Researcher: A tryptophan near the C-terminus stands out in the site on our target, a bacterial DUF2282 domain-containing protein. The binder is a nanobody, and both chains are numbered sequentially, with no antibody scheme.

The target sequence is: MNTVTRLLFLLPLFASAAAMADTYPKRTLVAGSMVCCKAGDWTKMVEASLDQDEDEAGRLIESGKCRTISTATKVNFIEGPKDGDKSALIQLPSGKTAMTANGWLR

The starting nanobody is: EVQLVESGGGLVQPGRSLTLSCAASGSITSLDFLGWYRQAPGKQRELVAAILADLTYEADSVKGRFTISRDNAKNSIYLQMNSLRPEDTALYYCARRDLSVYGPLYWGQGTQVTVSS

Here is the predicted structure of the unmutated complex.
Amino acid sequence: MNTVTRLLFLLPLFASAAAMADTYPKRTLVAGSMVCCKAGDWTKMVEASLDQDEDEAGRLIESGKCRTISTATKVNFIEGPKDGDKSALIQLPSGKTAMTANGWLR
Amino acid sequence: EVQLVESGGGLVQPGRSLTLSCAASGSITSLDFLGWYRQAPGKQRELVAAILADLTYEADSVKGRFTISRDNAKNSIYLQMNSLRPEDTALYYCARRDLSVYGPLYWGQGTQVTVSS
């Protein structure tokens, strides 16, 4: 009789992103705020605003990579400012993540 | 229509300080882009310092010497200029944009700063 030792790999449950989103604090993004769904586009939008690069800012808005929020919006607060960086990572009601300025969250 | 009026410029010796002020018509909010720019003779207008929400920026040429701030109760933007150098000589402009509607950039008429022995 051969005893077969089965090594049961306990796969970690990596549905954690959705569960972690349910535990994030709620904040309110004020009406009129700017958001960009990708961190690279947020960086470009901030730089374009500082440098008066109207063509780049216009491209980011017209393409929908960045937009203003017309109505105050409850969001999940995922990650706040780090050393010297006052940007915040949020999750919109749609489930998409976005970058914004921490100063627009209440 | 937004109006911006700069003040506080003048003739100063190198190493001294000045505070520039910019009075805005209407209320300033966290949704305003606010900036100070300067233009020296024969040069293009360049950013000096800006505020976007709680994000601040100071150009490398003035970092550690110039500080932008705002006072929303007074509808005013300030530029504290310390350790002034002759190369800071320029016409200084205040600028404002309402980001809530991604509005046009409005400019003041400028205030002259001259740094000379």
């Amino acid at each position: 009789m051969n005893t077969v030792t089965r090594l049961l790999f306990l796969l970690p449950l990596f549905a954690s992103a959705a569960a972690m989103a349910d535990t994030y604090p709620k904040r309110t993004l004020v009406a009129g705020s700017m958001v960009c769904c990708k961190a690279g586009d947020w960086t470009k939008m901030v730089e374009a605003s500082l440098d008066q690069d109207e063509d780049e800012a216009g491209r980011l808005i017209e393409s929908g990579k960045c937009r203003t929020i017309s109505t105050a919006t409850k969001v999940n607060f995922i990650e706040g400012p780090k050393d010297g960086d006052k940007s915040a990572l949020i999750q919109l009601p749609s489930g998409k993540t976005a970058m914004t300025a921490n100063g627009w969250l209440r | 229509e937004v109006q911006l009026v700069e003040s506080g410029g003048g003739l100063v010796q190198p190493g001294r300080s000045l505070t520039l002020s910019c009075a805005a018509s209407g209320s300033i909010t966290s949704l305003d882009f606010l900036g100070w720019y300067r233009q020296a003779p024969g040069k293009q207008r360049e950013l000096v310092a800006a505020i976007l929400a709680d994000l601040t920026y100071e150009a490398d040429s003035v970092k550690g010497r110039f500080t932008i701030s705002r006072d929303n109760a007074k509808n005013s933007i300030y530029l504290q200029m310390n350790s002034l150098r002759p190369e800071d000589t320029a016409l200084y402009y205040c600028a404002r944009r309402d980001l809530s509607v991604y509005g046009p950039l409005y400019w003041g008429q400028g205030t002259q700063v001259t740094v000379s022995s």

How do they meet?

Modeller: The structures and binding effects are all computed, not measured, and may be mistaken. That tryptophan, target Trp104, touches all three binding loops, CDR1, CDR2 and CDR3. Binder Phe33, Leu47 and Tyr57 gather around target Leu50 on a helix, CDR2 reaches target Lys86, and binder Arg97 forms a salt bridge with target Glu54.

Researcher: What does A53M do in CDR2?

Modeller: It is predicted to diminish binding sharply. Binder Ala53 rests against target Trp104, and with methionine there is no reliable placement of the nanobody. Probably the space suits a methyl group and cannot take a long side chain.

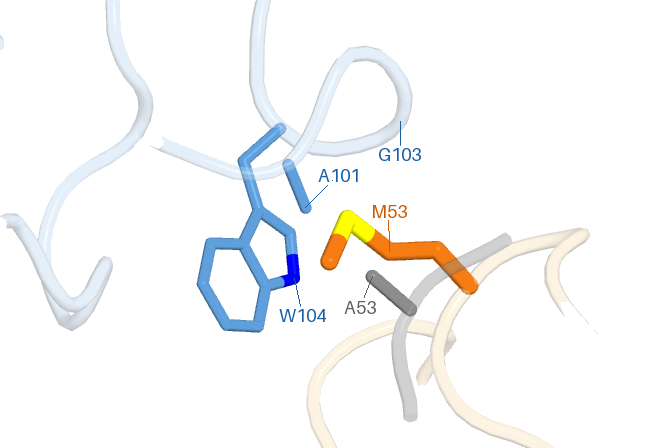
A53M overlaid on the starting pose near target Gly103 and Trp104, with the old side chain gray, the new one orange and target residues blue. Each close-up shows one of several predicted models, with close polar atoms joined by dashes; a bond that most other predictions lack is treated as absent in the text.

Researcher: What about L31V/L55E/S100R/Y102F, across all three loops?

Modeller: This candidate is predicted to boost binding and becomes the incumbent, the design that further substitutions build on. Binder Val31 and Phe102 keep their predecessors' contacts, while Arg100 adds a backbone hydrogen bond to target Thr68. Binder Glu55 stays against target Lys86 but leaves target Val46, which binder Leu52 picks up. Binder Asp54 trades its hydrogen bond to target Gly103 for a salt bridge with Arg106. No single substitution can take the credit.

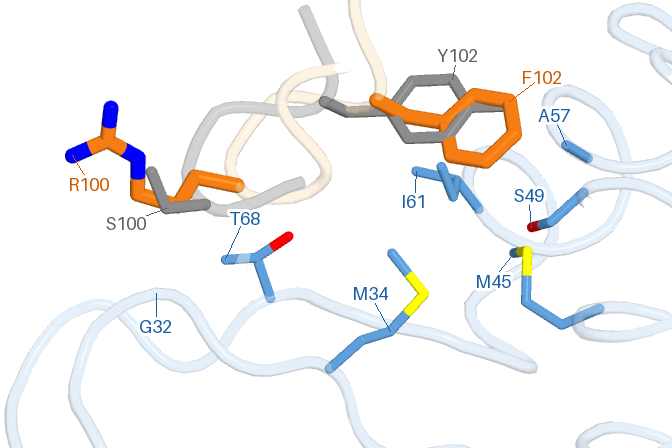
Y102F and S100R with target Gly32, Met45, Ala57, Ile61 and Thr68.

Researcher: How does F33W fare in CDR1?

Modeller: It is predicted to diminish binding. The tryptophan lies against target Ser49 and Leu50 just as phenylalanine does, so the larger ring finds no new partner. Meanwhile, binder Arg100 loses its backbone bond to target Thr68, which may account for the decline.

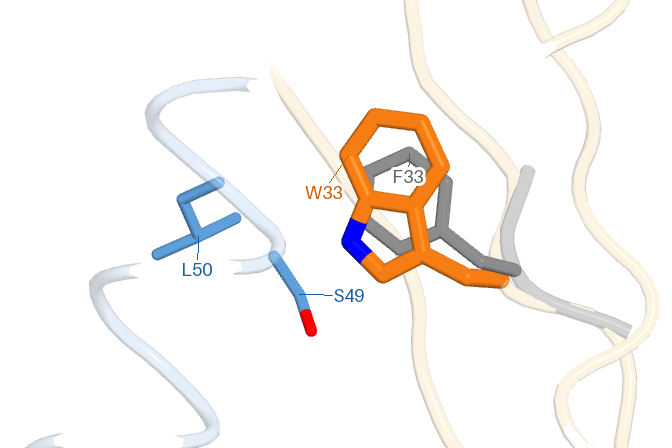
F33W beside target Ser49 and Leu50.

Researcher: And D54Y/E55F/T56V/L105F?

Modeller: Together they are predicted to diminish binding greatly, leaving no dependable pose. In the incumbent, binder Asp54 pairs with target Arg106, Glu55 and more faintly Thr56 touch target Lys86, and Leu105 meets target Gln52. Replacing two acids with rings beside basic target residues could be costly, but the four effects cannot be separated.

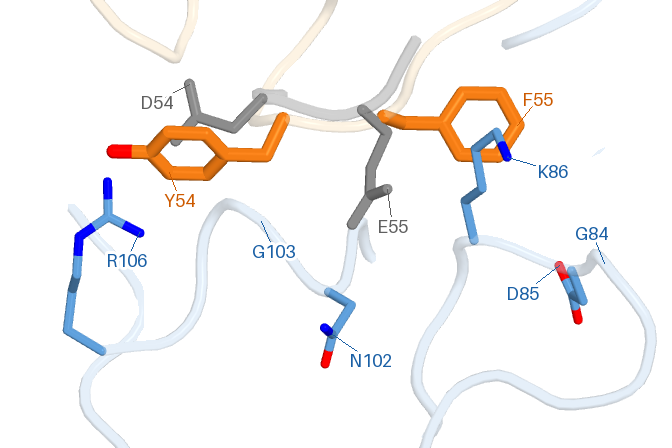
D54Y and E55F overlaid on the incumbent's pose near target Lys86, Gly103 and Arg106.

Researcher: What does D54Y do alone?

Modeller: It is predicted to diminish binding, though less severely. The tyrosine leans on target Gly103 and Trp104 but gives up the salt bridge to Arg106. Binder Val31 also loses target Trp104, and framework Tyr37 loses target Gln52. The ring's contacts apparently do not repay those losses.

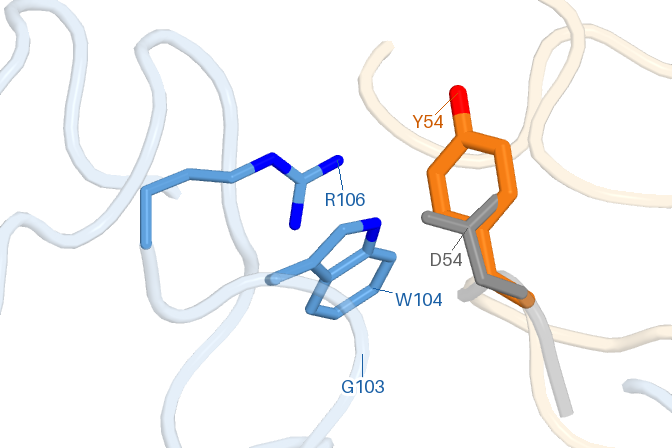
D54Y with target Gly103, Trp104 and Arg106.

Researcher: What happens with S30T/F33S/E55R/L105N?

Modeller: Predicted binding is greatly diminished, and the pose is uncertain. The set removes the binder's ring from target Ser49 and Leu50, alters its residues facing Trp104 and Gln52, and puts a positive charge near target Lys86. Lost nonpolar contact and charge repulsion are both plausible causes.

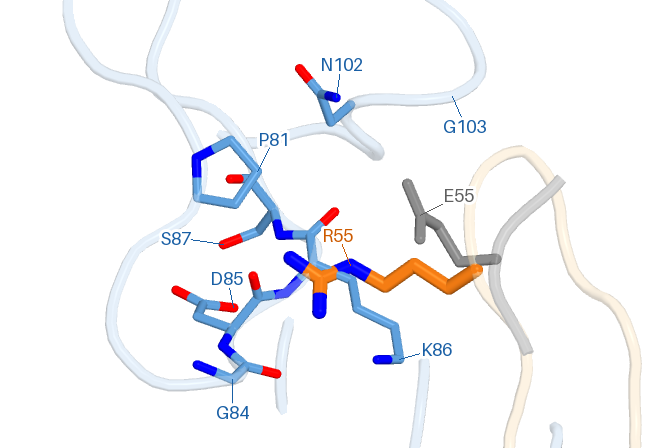
E55R overlaid on the incumbent's pose near target Asp85, Lys86 and Asn102.

Researcher: How about V31Y in CDR1?

Modeller: That is predicted to diminish binding. Valine touches target Gly32 and Trp104, whereas tyrosine lies along the target loop from Val30 to Gly32 and hydrogen bonds to the Ala31 backbone. It leaves Trp104, and binder Leu52 loses both that residue and target Val46. Enclosing the tryptophan seems to matter more than extra loop contact.

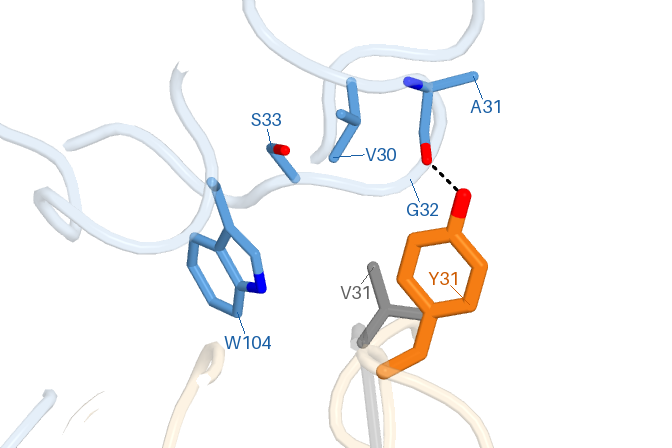
V31Y with target Val30, Ala31, Gly32 and Trp104.

Researcher: What comes of F33W/F102Y?

Modeller: The pair is predicted to diminish binding. Binder Trp33 keeps the contacts with target Ser49 and Leu50. In CDR3, Tyr102 holds target Ala57 and Ile61 but loses Met45. Binder Ala53 gains target Gly103, while Leu52 loses target Val46. Since F33W is unfavorable alone, the added hydroxyl need not be at fault.

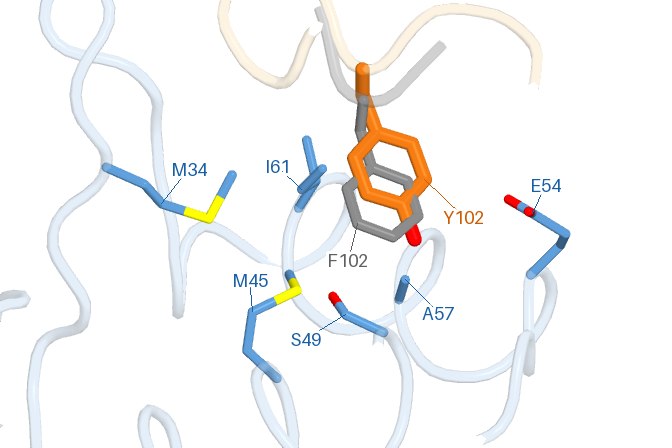
F102Y with target Met45, Ala57 and Ile61.

Researcher: And E55L/F102Y?

Modeller: This candidate is predicted to diminish binding sharply. It changes the binder residues facing target Lys86 and the nonpolar patch of Met45, Ala57 and Ile61, and no trustworthy pose emerges. Both substitutions restore residues that make contacts in the starting design, so the contacts do not explain so large a drop.

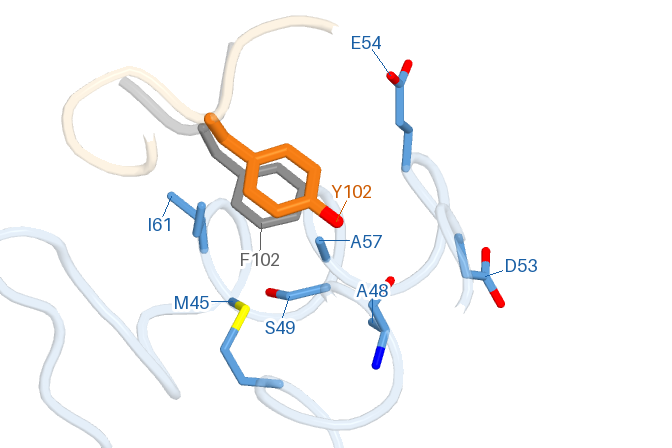
F102Y amid target Met45, Ser49, Glu54, Ala57 and Ile61.

Researcher: What about E55I by itself?

Modeller: Binding is predicted to diminish. Isoleucine keeps target Lys86 and adds Ala101, but its CDR2 neighbors change partners. Binder Asp54 swaps its salt bridge with target Arg106 for a bond to the Gly103 backbone, Leu52 loses target Val46, and Tyr57 loses target Lys86. Those losses may outweigh the gains here.

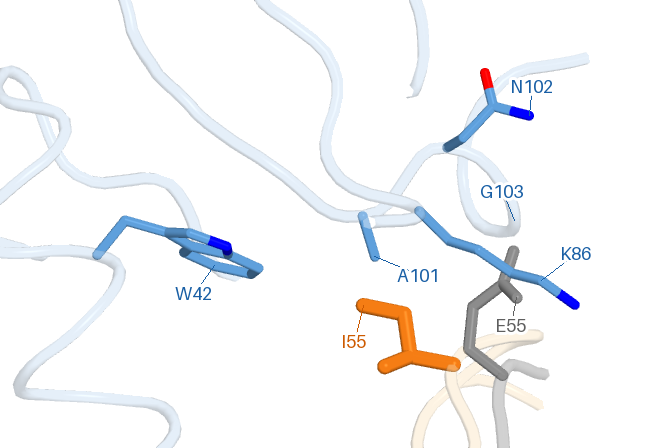
E55I with target Lys86, Ala101 and Gly103.

Researcher: How does F33T/D54T/E55W/R97H compare?

Modeller: It is predicted to diminish binding heavily, with no credible placement. It removes the binder's charged partners for target Arg106 and Glu54, takes the ring away from target Leu50, and adds bulk beside target Lys86. Any of these could contribute.

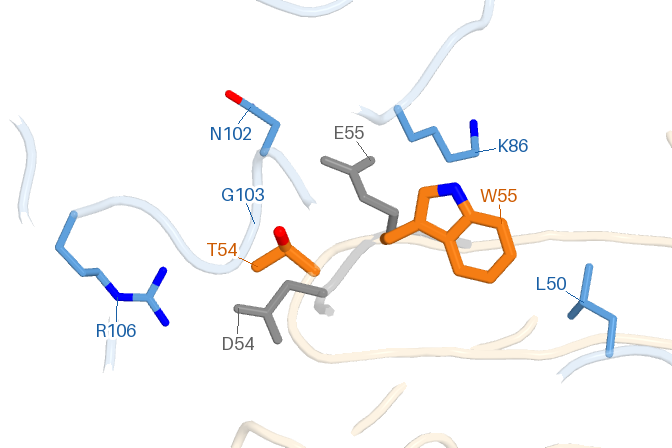
E55W and D54T overlaid on the incumbent's pose near target Lys86, Gly103 and Arg106.

Researcher: What does L99D/F102G do in CDR3?

Modeller: It is predicted to diminish binding. Binder Leu99 touches target Trp104, but aspartate finds no lasting partner. Glycine, lacking a side chain, abandons target Met45, Ala57 and Ile61 and only grazes Glu54. The binder's Arg97 salt bridge and Arg100 backbone bond also go, suggesting that one or both nonpolar side chains help position the loop.

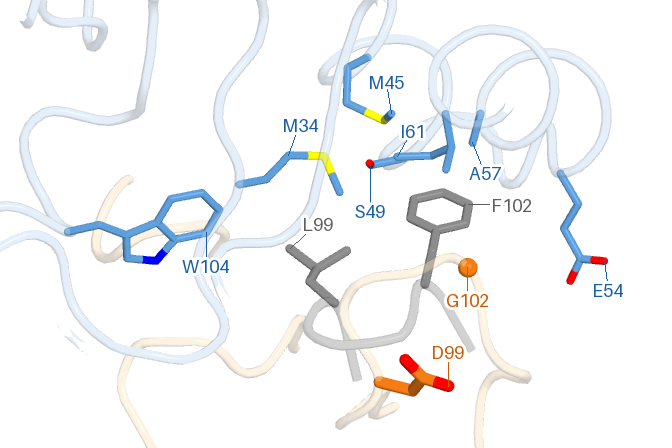
F102G and L99D with target Met45, Glu54, Ala57, Ile61 and Trp104.

Researcher: And F33W/E55L?

Modeller: The pair is predicted to boost binding greatly, making this the incumbent. The pose shifts, and binder Trp33 now hydrogen bonds to the backbone of target Ser49 and Leu50 and rests against Gln52. Its indole has an NH donor that phenylalanine lacks. Binder Leu55 nestles among target Val46, Lys86 and Ala101, whose hydrocarbon portions suit leucine, and binder Asp54 bonds to the target Gly103 backbone. Framework Tyr37 and Leu47 give up their contacts around target Leu50 and Gln52.

F33W alone and E55L alongside F102Y are both unfavorable, so the two substitutions may cooperate through the shifted pose. No candidate isolates E55L to settle that.

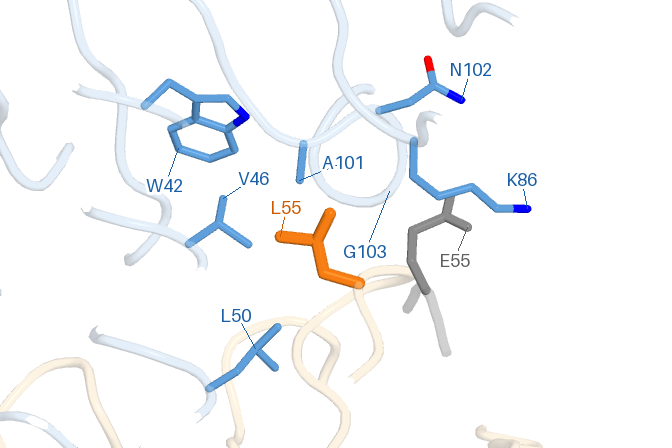
E55L with target Val46, Lys86 and Ala101.

Researcher: What follows from S30A/V31P/L52V/L99Y?

Modeller: Predicted binding is sharply diminished. Binder Ala30 keeps the backbone bond to target Trp104 but loses serine's hydrogen bond to Arg106. Binder Pro31 retains target Gly32 and loses Trp104. There are gains too: binder Val52 adds target Leu50, and Tyr99 adds target Met34, Trp104 and a hydrogen bond to Ser49. The CDR1 losses or proline's rigidity may dominate, but the contacts do not clearly explain the size of the drop.

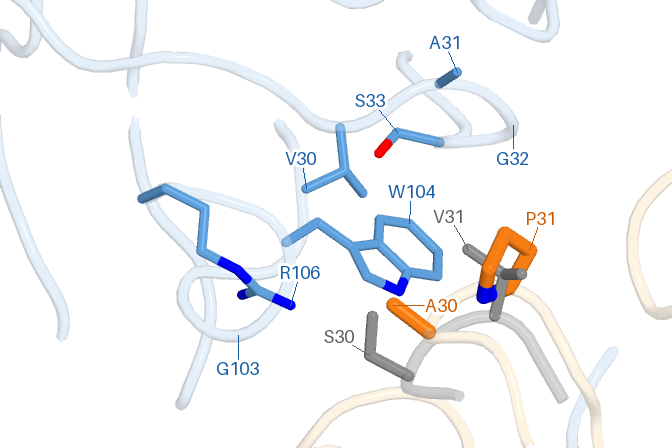
V31P and S30A with target Gly32, Trp104 and Arg106.

Researcher: What about L55K?

Modeller: It is predicted to diminish binding greatly, and the nanobody cannot be placed reliably. Leucine sits among target Val46, Lys86 and Ala101. Lysine would bring a positive charge into that largely nonpolar spot next to another lysine, a likely mismatch.

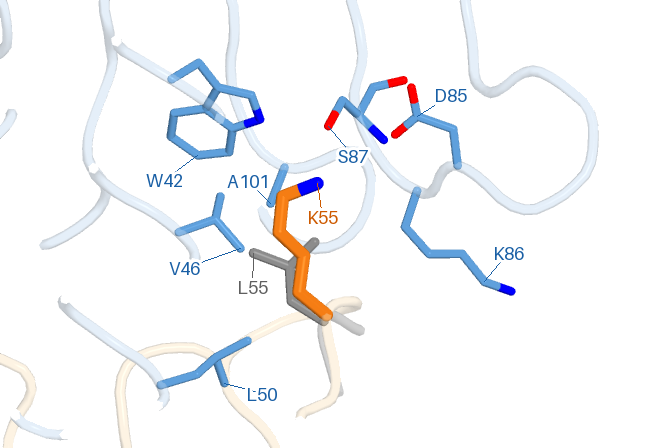
L55K overlaid on the incumbent's pose near target Val46, Lys86 and Ala101.

Researcher: How does W33N fare?

Modeller: It is predicted to diminish binding steeply. Asparagine still bonds to the target Ser49 backbone and adds a hydrogen bond to Gln52, but the bond to Leu50 and the ring's packing against Gln52 are gone. Hydrogen bonding alone seems a poor replacement for the broad indole.

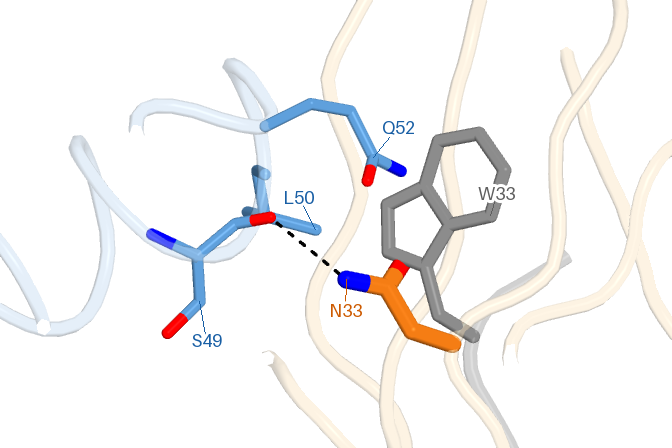
W33N with target Ser49, Leu50 and Gln52.

Researcher: And D54H?

Modeller: Binding is predicted to diminish greatly, with the pose unresolved. Binder Asp54 touches target Lys86 and bonds to the Gly103 backbone. Histidine is larger and lacks the negative charge. Taken with D54Y, this suggests that a small acid suits this basic part of the target.

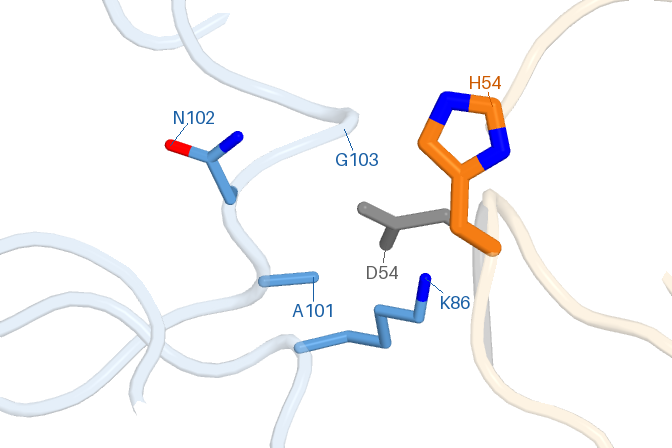
D54H overlaid on the incumbent's pose near target Lys86, Asn102 and Gly103.

Researcher: What does Y57K do in CDR2?

Modeller: It is predicted to boost binding and is carried forward. Tyrosine only lies against target Leu50. Lysine keeps that contact and adds salt bridges to target Glu47 and Asp51. Its hydrocarbon stem probably covers the leucine while its charged tip reaches the acids on the helix.

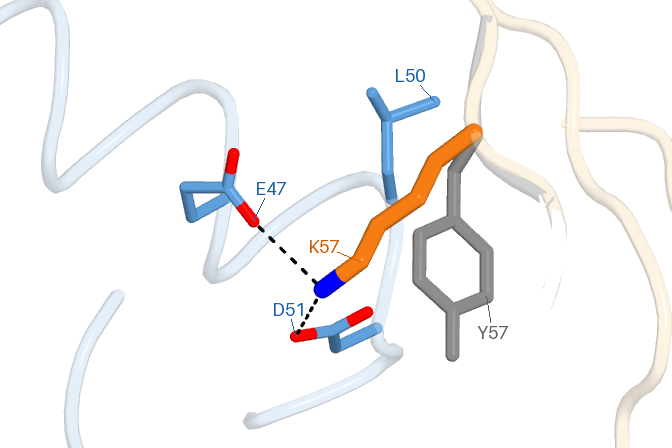
Y57K with target Glu47, Leu50 and Asp51.

Researcher: Which candidate is best overall?

Modeller: That one, which differs from the start by L31V/F33W/Y57K/S100R/Y102F. Together these are predicted to boost binding greatly, and the interface is modelled with confidence.

Its sequence is: EVQLVESGGGLVQPGRSLTLSCAASGSITSVDWLGWYRQAPGKQRELVAAILADLTKEADSVKGRFTISRDNAKNSIYLQMNSLRPEDTALYYCARRDLRVFGPLYWGQGTQVTVSS

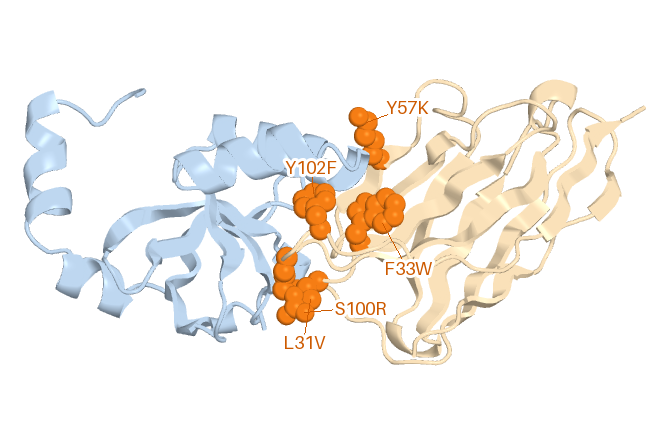
The whole final complex, with the target pale blue, the binder pale orange and side chains that differ from the start as orange spheres.

Researcher: What does this target want from a binder?

Modeller: The predictions favor compact nonpolar side chains around target Trp104, here binder Val31, Leu52 and Ala53, plus a backbone hydrogen bond from Ser30. They favor binder Trp33 and Leu55 as a pair, the indole bonding to the target's helical backbone and the leucine meeting target Val46 and Ala101.

Charge is favored where it complements the surface: binder Asp54 near target Lys86, Lys57 by target Glu47 and Asp51, and Arg97 against target Glu54. Nonpolar Leu99 and Phe102 in CDR3 also look useful, though their separate roles are uncertain.

The predictions argue against bulk at binder positions 31 and 53, rings at 54, a positive charge at 55 and a small polar residue at 33. They also favor judging substitutions in context, since Trp33 is a liability beside Glu55 and carries part of the interface beside Leu55.